# Exploring a nanobody interface with a signal recognition particle protein

The nanobody covers a mostly helical surface on a signal recognition particle protein from Hyphomicrobiales, where methionines and phenylalanines lie among glutamines and aspartates. All structures and binding effects described here are computed, not measured.

Target sequence, possibly a single domain: MNKLVMIGMTFLLLGANAQAQDFEMMQLAQNLGDVLASEEPCGLTYDQDAIAAFIADKVPADDMGFNSDLSTMTMGASYMFANMSGSQKTAHCAQTERVAKSYGFIQ

Starting nanobody: QVQLVESGGGLVQAGGSLRLSCAASGFGSRIRNARWYRQAPGKEREWVAAIYVLVGKAYYADSVKGRFTISRDNAKNTVYLQMNSLKPEDTAVYYCNVQLSFLATPEYDYWGQGTQVTVSA

The predicted pose of the binder on its target:
């Protein structure tokens, strides 16, 4: 392995500021919240162990705000879904299924 | 049917200020979150700032922290980037990137066309 690859990974992990990490975690909370909020209304059933593994893999253990942010984003996503037309719901649920499969929540 | 309008770029002397605007219009265009990126000639596009409306939180790259402020006006469906204490290194095309609530798919983003900011010494 060359020094550039090691430096690149170290720079991304150790050189990123707290704001950049918090922004990335907020984006994750929004994306995950959208998928979680859509499980029941889209007629999907997620693997609960897969959700836990996904969070353990993506979210640093010391991120004390992630669960609160996720809860807020999930609630907002539920509100948005409820206000969609039937055709919008159909399109949204088709995309949700693709993303949930990509996350490993369904097969 | 959704339109983004970026404005506020221009030429300014070092130490000056500019305010960029990114306005969304059209059915289903309510801004859920917004981000500003910039790209200088010969460089990769880089993230500058972000705001997430629902949680009311804003985030900044180290290079602009303390000088730039991202904000929004929900009534106008508009996001602003206030840029103070501008440096020649801030010269770039600035792009807004928004996610809209009406088309709430997890991966759906809209990009503005960009507005030039030029900071002279």
């Amino acid at each position: 392995m060359n020094k550039l690859v090691m430096i690149g990974m170290t720079f991304l992990l150790l050189g990123a500021n707290a704001q950049a990490q918090d922004f990335e975690m907020m984006q994750l909370a929004q994306n995950l919240g959208d998928v979680l909020a859509s499980e029941e209304p889209c007629g999907l059933t997620y693997d609960q162990d897969a959700i836990a593994a996904f969070i353990a893999d993506k979210v640093p253990a010391d991120d004390m705000g992630f669960n609160s942010d996720l809860s807020t984003m999930t609630m907002g996503a539920s509100y948005m879904f409820a206000n969609m037309s039937g055709s919008q719901k159909t399109a949204h649920c088709a995309q949700t299924e693709r993303v949930a499969k990509s996350y490993g929540f369904i097969q | 049917q959704v339109q983004l309008v970026e404005s506020g770029g221009g030429l300014v002397q070092a130490g000056g200020s500019l305010r960029l605007s990114c306005a969304a219009s059209g059915f289903g265009s309510r801004i859920r979150n917004a981000r500003w990126y910039r790209q200088a000639p010969g460089k990769e596009r880089e993230w500058v700032a972000a705001i997430y409306v629902l949680v009311g939180k804003a985030y900044y790259a180290d290079s602009v922290k303390g000088r730039f402020t991202i904000s929004r006006d929900n009534a106008k469906n508009t996001v602003y980037l206030q840029m103070n204490s501008l440096k020649p290194e801030d010269t770039a095309v600035y792009y807004c990137n928004v996610q809209l609530s009406f088309l709430a798919t997890p991966e759906y983003d809209y990009w503005g066309q960009g507005t030039q900011v030029t900071v002279s010494a």

Numbering runs sequentially along each chain, with no antibody scheme. Each candidate carries binder mutations made on the parent, the best design so far. CDR1, CDR2 and CDR3 are the binder's variable loops.

## Candidate 1

Binder Arg32 forms a salt bridge with target Asp34, binder Arg35 hydrogen-bonds to target Gln27, and binder Tyr59 lies against target Asp22, Phe23 and Met26. What does R32L/R35K/Y59E do?

Result: Computed binding drops sharply, and the parent stays. No reliable pose emerges, but losing the salt bridge and placing glutamate near target Asp22 could both be costly.

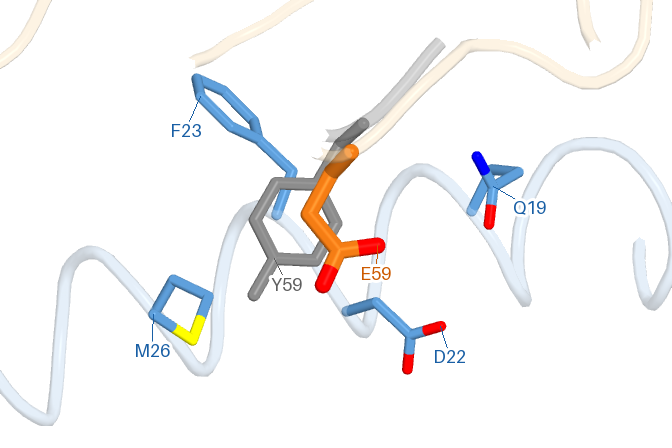
Y59E near target Gln19, Asp22, Phe23 and Met26, with the old side chain gray, the new one orange and target residues blue. Dashes in these pictures mark polar contacts in a single prediction; the text goes by what most predictions agree on, which may be fewer bonds.

## Candidate 2

In CDR3, Gln99 hydrogen-bonds to target Gln30 and Thr105 touches target Gln95. How does Q99H/T105L fare?

Result: It ranks worse. Binder His99 keeps the bond, but Leu105 finds no steady partner. The pose shifts and binder Tyr52 loses its bond to target Gln27, so the cost may be indirect.

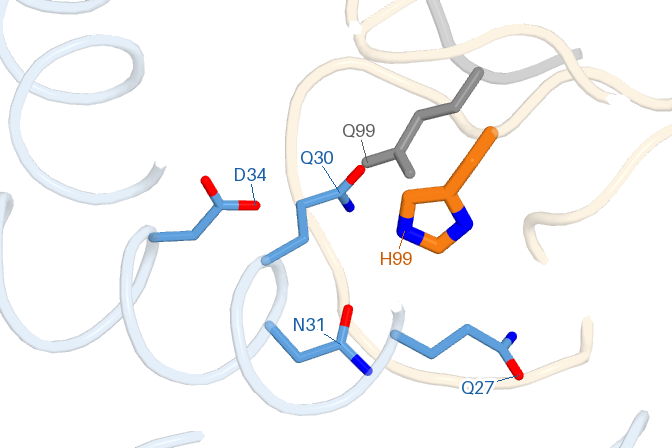
Q99H beside target Gln27, Gln30, Asn31 and Asp34.

## Candidate 3

In CDR2, Val55 contacts target Met26, Thr72 and Met73, sharing the first with binder Tyr59. What follows from V55I/Y59F?

Result: The pair is predicted to weaken binding. The pose is too uncertain to show whether the added carbon or the missing hydroxyl matters.

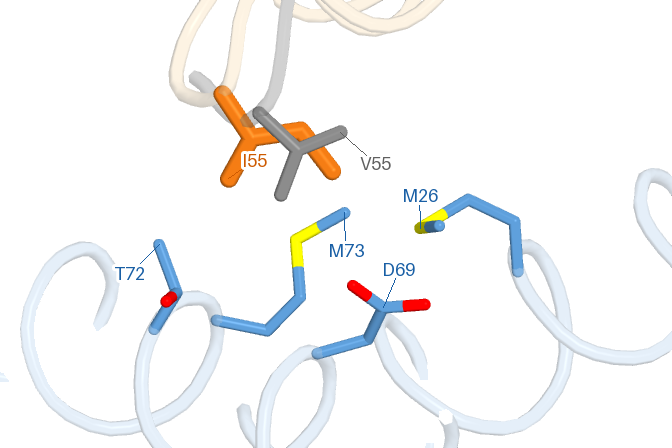
V55I with target Met26, Asp69, Thr72 and Met73.

## Candidate 4

Binder Tyr52 sits among target Phe23, Met26 and Met73 and hydrogen-bonds to target Gln27. Binder Gln99 bonds to target Gln30, while binder Arg30 has no steady contact. What does R30S/Y52F/Q99H do?

Result: Computed binding goes up, and all three mutations carry forward. Binder Phe52 loses the hydrogen bond but adds packing against target Gln30; binder His99 keeps its bond and Ser30 stays free. A plain aromatic ring may suit this largely nonpolar patch, though its effect is not isolated.

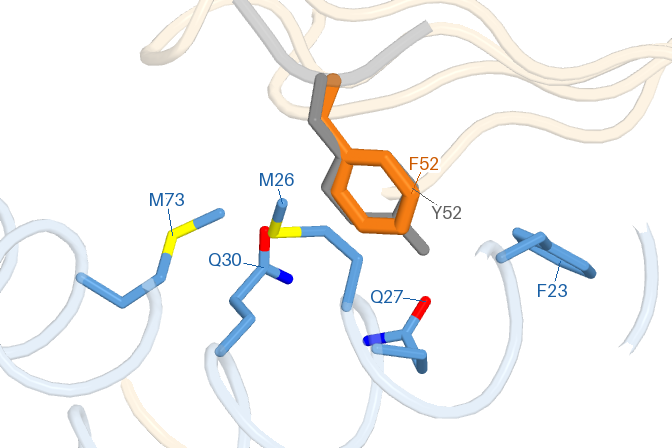
Y52F among target Phe23, Met26, Gln27, Gln30 and Met73.

## Candidate 5

Binder Leu54, Ser101 and Phe102 touch target Met73, Met80 and Gln88, respectively. How does L54F/S101Q/F102Y compare?

Result: The modelled interaction gets weaker. Binder Phe54 moves to target Gly76 and Met80, binder Tyr102 meets target Met84, and binder Gln101 disengages. The larger side chains may fit the original sites poorly.

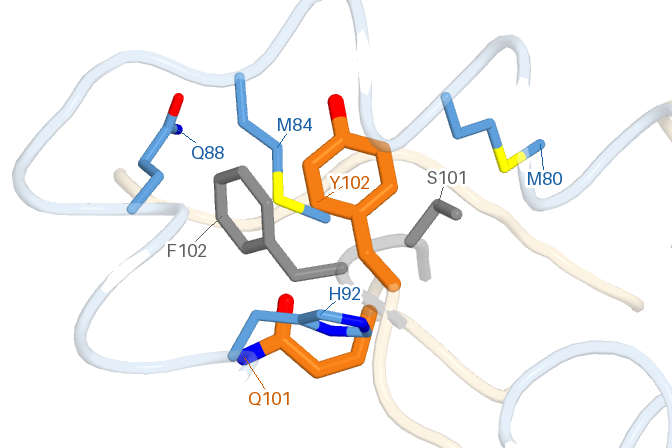
F102Y/S101Q near target Met80, Met84, Gln88 and His92.

## Candidate 6

Binder Ala34 has no steady contact, and Ala104 only grazes target Asp34, His92, Gln95 and Val99. What happens with A34G/A104V?

Result: This candidate ranks better and becomes the parent. Neither new residue holds a target contact, so the contacts leave the gain unexplained.

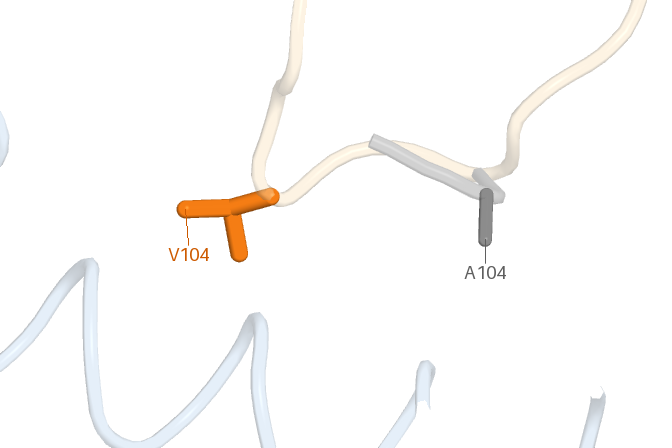
A104V, with the old binder laid onto the new pose and no target residue close enough to draw.

## Candidate 7

Binder Arg32 pairs with target Asp34, binder Leu54 touches target Thr72 and Met73, and binder Tyr59 covers target Phe23 and Met26. What does R32P/L54V/Y59S do?

Result: It is predicted to impair binding severely. Binder Val54 keeps its partners, but Pro32 cannot make the salt bridge, and Ser59 trades ring packing for a bond to the backbone of target Gln19. Those two losses probably dominate.

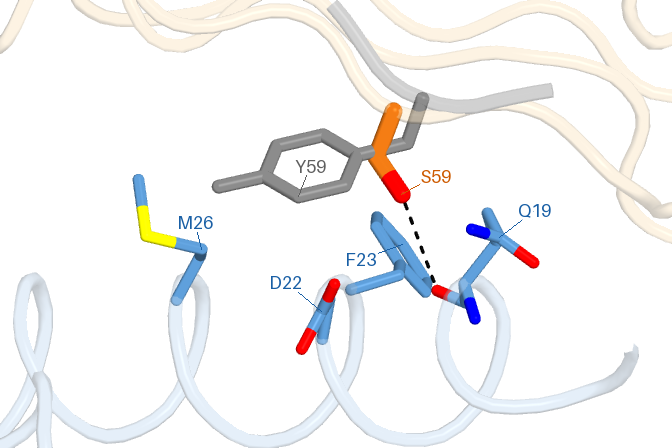
Y59S beside target Gln19, Asp22, Phe23 and Met26.

## Candidate 8

In this parent, binder Phe102 nestles among target Asp34, Ala77, Met80, Met84 and His92. How does R32S/F52A/F102I fare, given that it also replaces the salt-bridging arginine and the ring against target Phe23?

Result: It ranks far worse. The pose shifts, binder Ser32 bonds to target Gln30, binder Ala52 scarcely reaches the surface, and binder Ile102 makes only a backbone bond to target His92. Lost aromatic packing and charge pairing are likely causes.

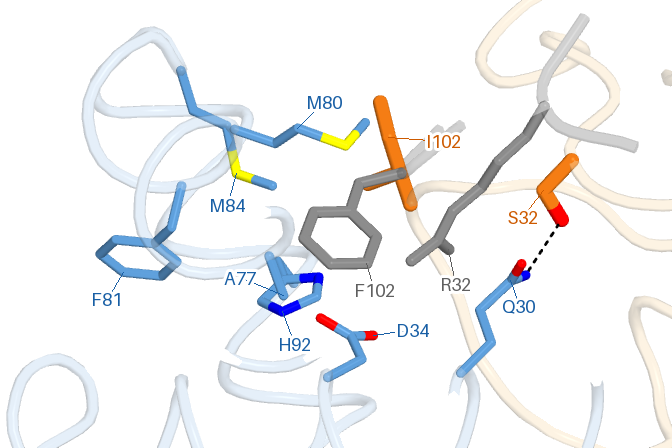
F102I/R32S with target Gln30, Asp34, Met80, Met84 and His92.

## Candidate 9

Binder Arg35, Phe52 and Tyr59 surround target Phe23, while binder Ser101 brushes target Met80. What comes of R35W/F52W/Y59W/S101R?

Result: Computed binding falls steeply. All three tryptophans reach target Phe23, but binder Arg101 finds no partner and binder Asn33 loses its bond to target Gln27. Three bulky rings may crowd one patch.

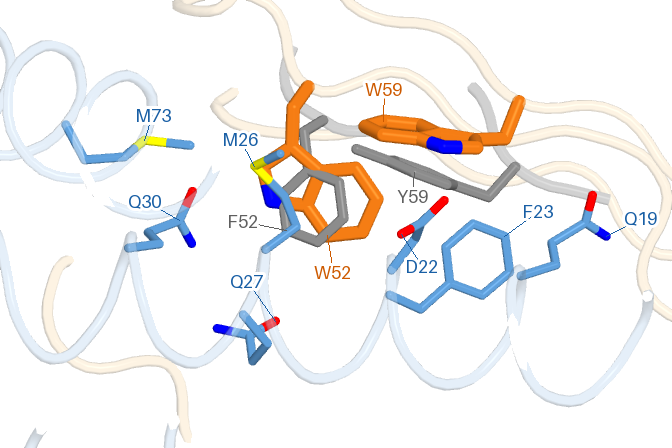
F52W/Y59W around target Phe23, Met26, Gln30 and Met73.

## Candidate 10

Binder Gly34 lacks a steady contact, His99 bonds to target Gln30, and binder Ser101 skims target Met80. What does G34A/H99Q/S101G change?

Result: Predicted binding is about the same, so the parent stays. Binder Gln99 bonds to target Gln27 and Gln30, while binder Ala34 and Gly101 behave like their predecessors. These positions seem to tolerate modest swaps.

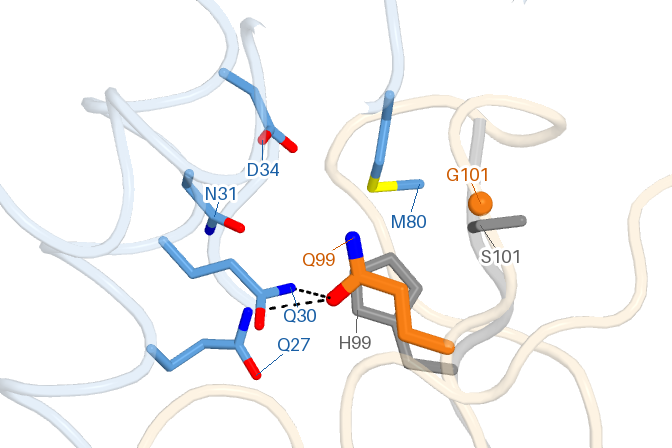
H99Q/S101G near target Gln27, Gln30, Asp34 and Met80.

## Candidate 11

Binder Asn33 bonds to target Gln27, and binder Tyr59 and Phe102 cover the patches around target Phe23 and Met80. How does N33R/Y59T/F102V compare?

Result: The modelled interaction is much weaker. No dependable placement is found, though smaller side chains plausibly leave both patches underfilled.

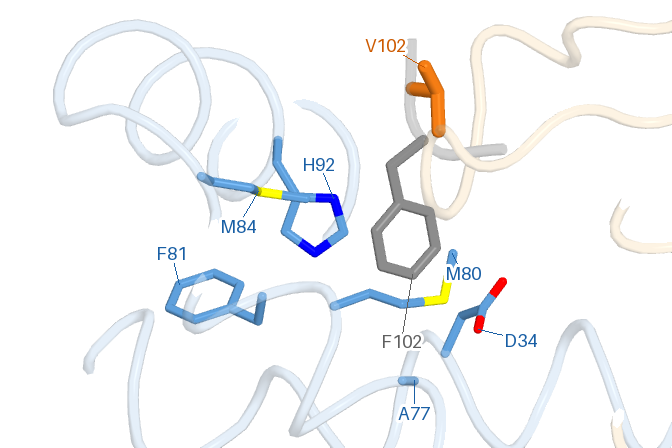
F102V among target Asp34, Ala77, Met80, Phe81, Met84 and His92.

## Candidate 12

Binder Arg35 and Phe52 both contact target Phe23 and Gln27. What is the effect of R35K/F52H?

Result: The pair is predicted to weaken binding greatly. In a shifted pose, binder Lys35 still touches target Phe23, but binder His52 and Trp47 leave it. The histidine bonds to target Gln30, yet may be too polar for this site.

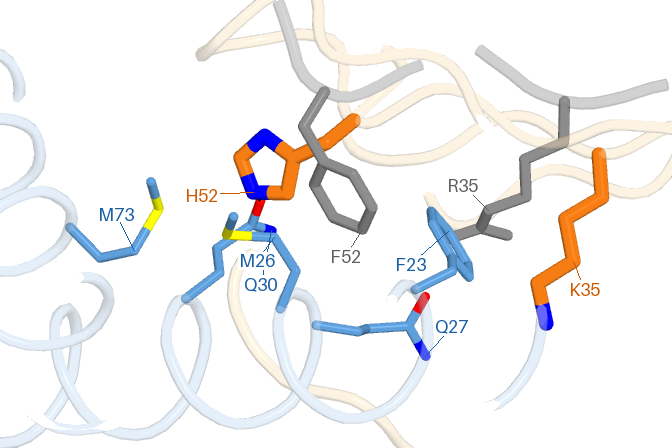
F52H/R35K with target Phe23, Met26, Gln27, Gln30 and Met73.

## Candidate 13

Binder Arg32 pairs with target Asp34, binder His99 bonds to target Gln30, and binder Ser101 lightly meets target Met80. What does R32P/H99D/S101G do?

Result: Computed binding goes down. Binder Pro32 disengages, and Asp99 and Gly101 make only glancing contacts. The missing salt bridge and hydrogen bond are a likely explanation.

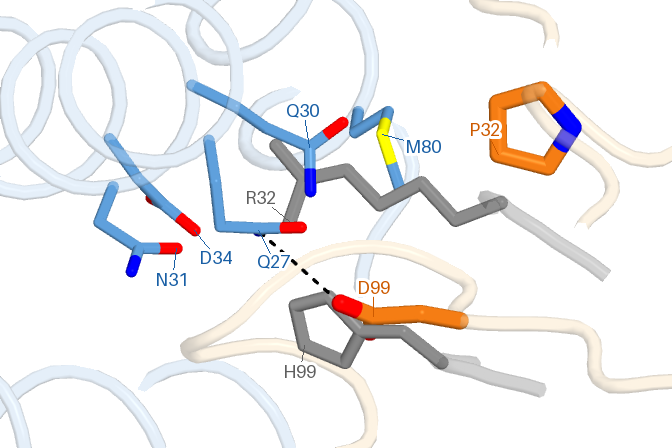
R32P/H99D near target Gln27, Gln30, Asp34 and Met80.

## Candidate 14

Binder Leu54 and Val55 together cover target Met26, Thr72 and Met73. Binder Arg35 contacts target Phe23 and Gln27, and binder Ser101 grazes target Met80. How does R35L/L54P/V55R/S101G fare?

Result: It ranks worse. Binder Leu35 keeps touching target Phe23, but binder Pro54, Arg55 and Gly101 make little or no contact. Losing the nonpolar CDR2 pair may explain a shift that takes binder Trp47 and Phe52 off target Phe23.

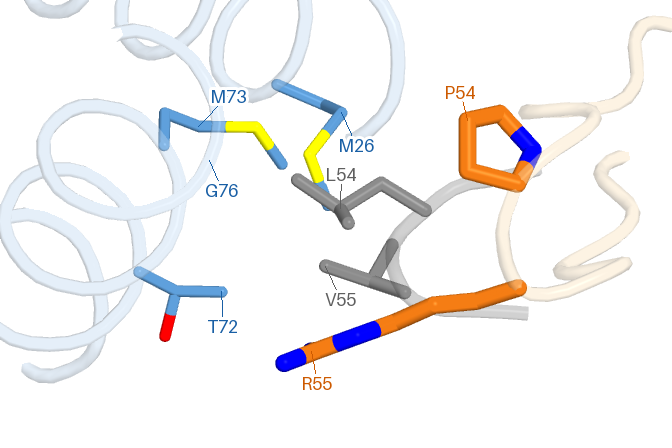
V55R/L54P beside target Met26, Thr72, Met73 and Gly76.

## Candidate 15

Binder Ala50 and Tyr59 rest on target Phe23, and binder Arg32 pairs with target Asp34. What follows from R32T/A50S/Y59K?

Result: Predicted binding is far weaker. Without a trustworthy pose, lost charge pairing and added polarity beside target Phe23 are only possible causes.

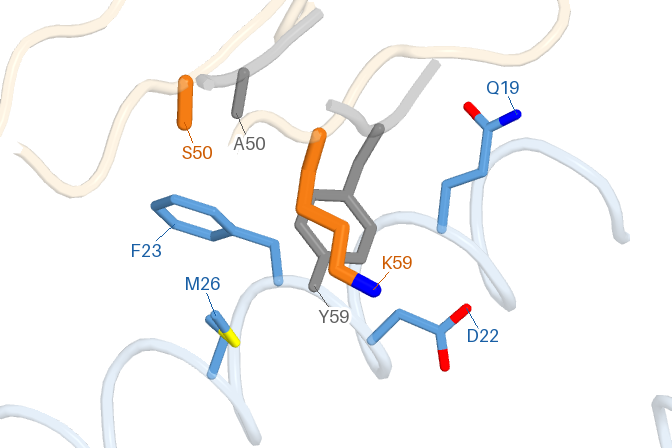
Y59K/A50S near target Gln19, Asp22, Phe23 and Met26.

## Candidate 16

Binder Asn33 bonds to target Gln27, whereas binder Gly28, Leu100 and Leu103 have no steady partners. What does G28P/N33D/L100T/L103S do?

Result: It is predicted to strengthen binding and becomes the parent. Binder Asp33 bonds to target Gln30, and binder Ser103 to target Asn31 and Asp34. Binder Val104 also gains contacts, while Pro28 and Thr100 stay free. The new polar network probably helps anchor CDR3, though no single mutation can take credit.

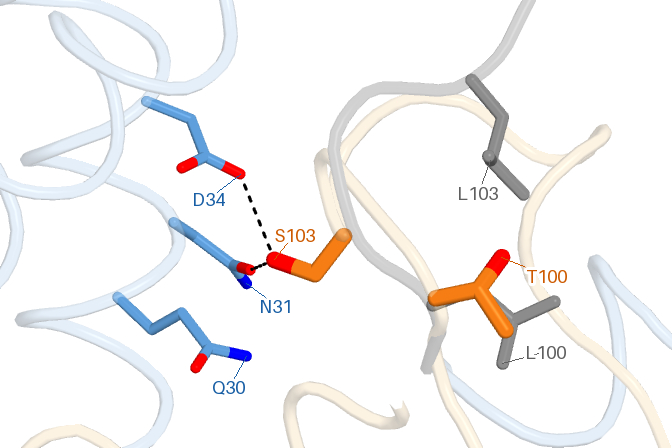
L103S/L100T near target Gln30, Asn31 and Asp34, with the old binder laid onto the new pose.

## Candidate 17

Binder Arg35 lies on target Phe23 and bonds to target Gln27. Binder Thr105 bonds to target His92, and binder Ser29 has no steady contact. How does S29N/R35S/T105L compare?

Result: The modelled interaction gets stronger, and these mutations are kept. Binder Asn29 stays free, Ser35 only brushes target Phe23, and binder Leu105 rests against target Gln95. The backbone of binder Val104 now bonds to target Asn31 and Asp34. Better CDR3 seating may outweigh the lost bonds. Leu105 found no partner in candidate 2, so context appears to matter.

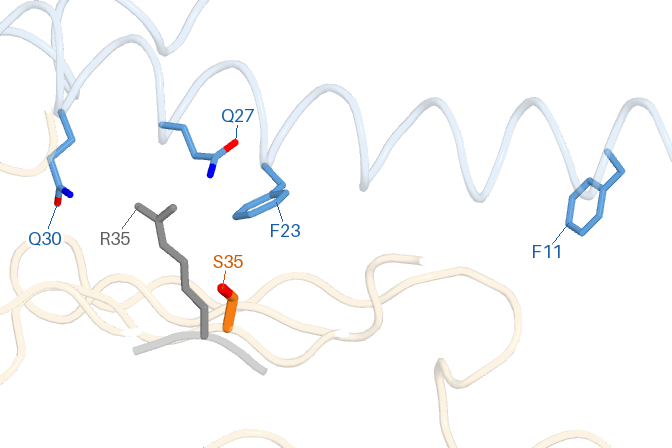
R35S with target Phe11, Phe23, Gln27 and Gln30.

## Candidate 18

Binder Asp33 bonds to target Gln30, binder Ser101 skims target Met80, and binder Ser103 and Val104 bond to target Asn31 and Asp34. What happens with D33N/S101G/S103L/V104A?

Result: Computed binding goes down, and the parent stays. Binder Asn33 keeps its bond, while Gly101 and Ala104 hardly reach the target. Binder Leu103 gains packing, including against target Val35 and His92, but loses the bonds to target Gln30 and Asn31. That packing apparently cannot make up for the thinner polar network.

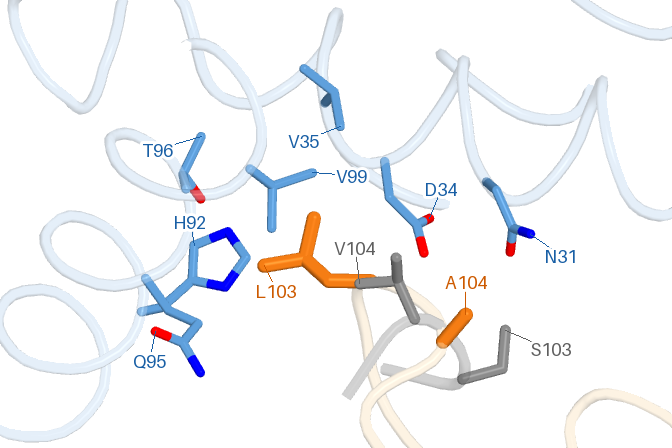
S103L/V104A near target Asn31, Asp34, Val35, His92 and Gln95, with the old binder laid onto the new pose.

## The final design and what the target favors

Candidate 17 is the best overall and ranks far better than the start, with a confidently predicted interface. It carries G28P/S29N/R30S/N33D/A34G/R35S/Y52F/Q99H/L100T/L103S/A104V/T105L.

Final nanobody: QVQLVESGGGLVQAGGSLRLSCAASGFPNSIRDGSWYRQAPGKEREWVAAIFVLVGKAYYADSVKGRFTISRDNAKNTVYLQMNSLKPEDTAVYYCNVHTSFSVLPEYDYWGQGTQVTVSA

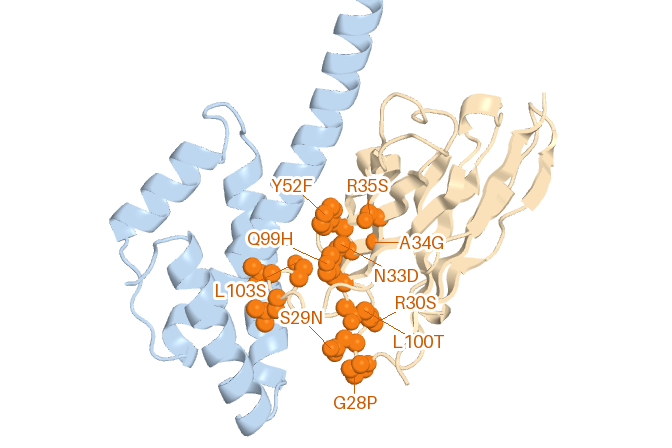
The final complex, with the target pale blue, the binder pale orange and side chains that differ from the start as orange spheres.

The predictions favor nonpolar cover over target Phe23, Met26 and Met73, supplied by binder Trp47, Ala50, Phe52, Leu54, Val55 and Tyr59. Another aromatic ring, binder Phe102, fills the patch around target Met80 and Met84. Positive side chains meet the target's acids: binder Arg32 and Lys57 pair with target Asp34 and Asp69, respectively.

Along target Gln30, Asn31 and Asp34, the predictions favor hydrogen bonds from short polar side chains at binder positions 33 and 103, and from the CDR3 backbone at positions 103 and 104. Binder position 35 can be small, and position 99 appears to accept histidine or glutamine.

The predictions argue against removing binder Arg32, replacing Tyr59 or Phe102, making position 52 tiny or histidine, and crowding target Phe23 with tryptophans. Because every candidate combines mutations, these single-position preferences remain inferences.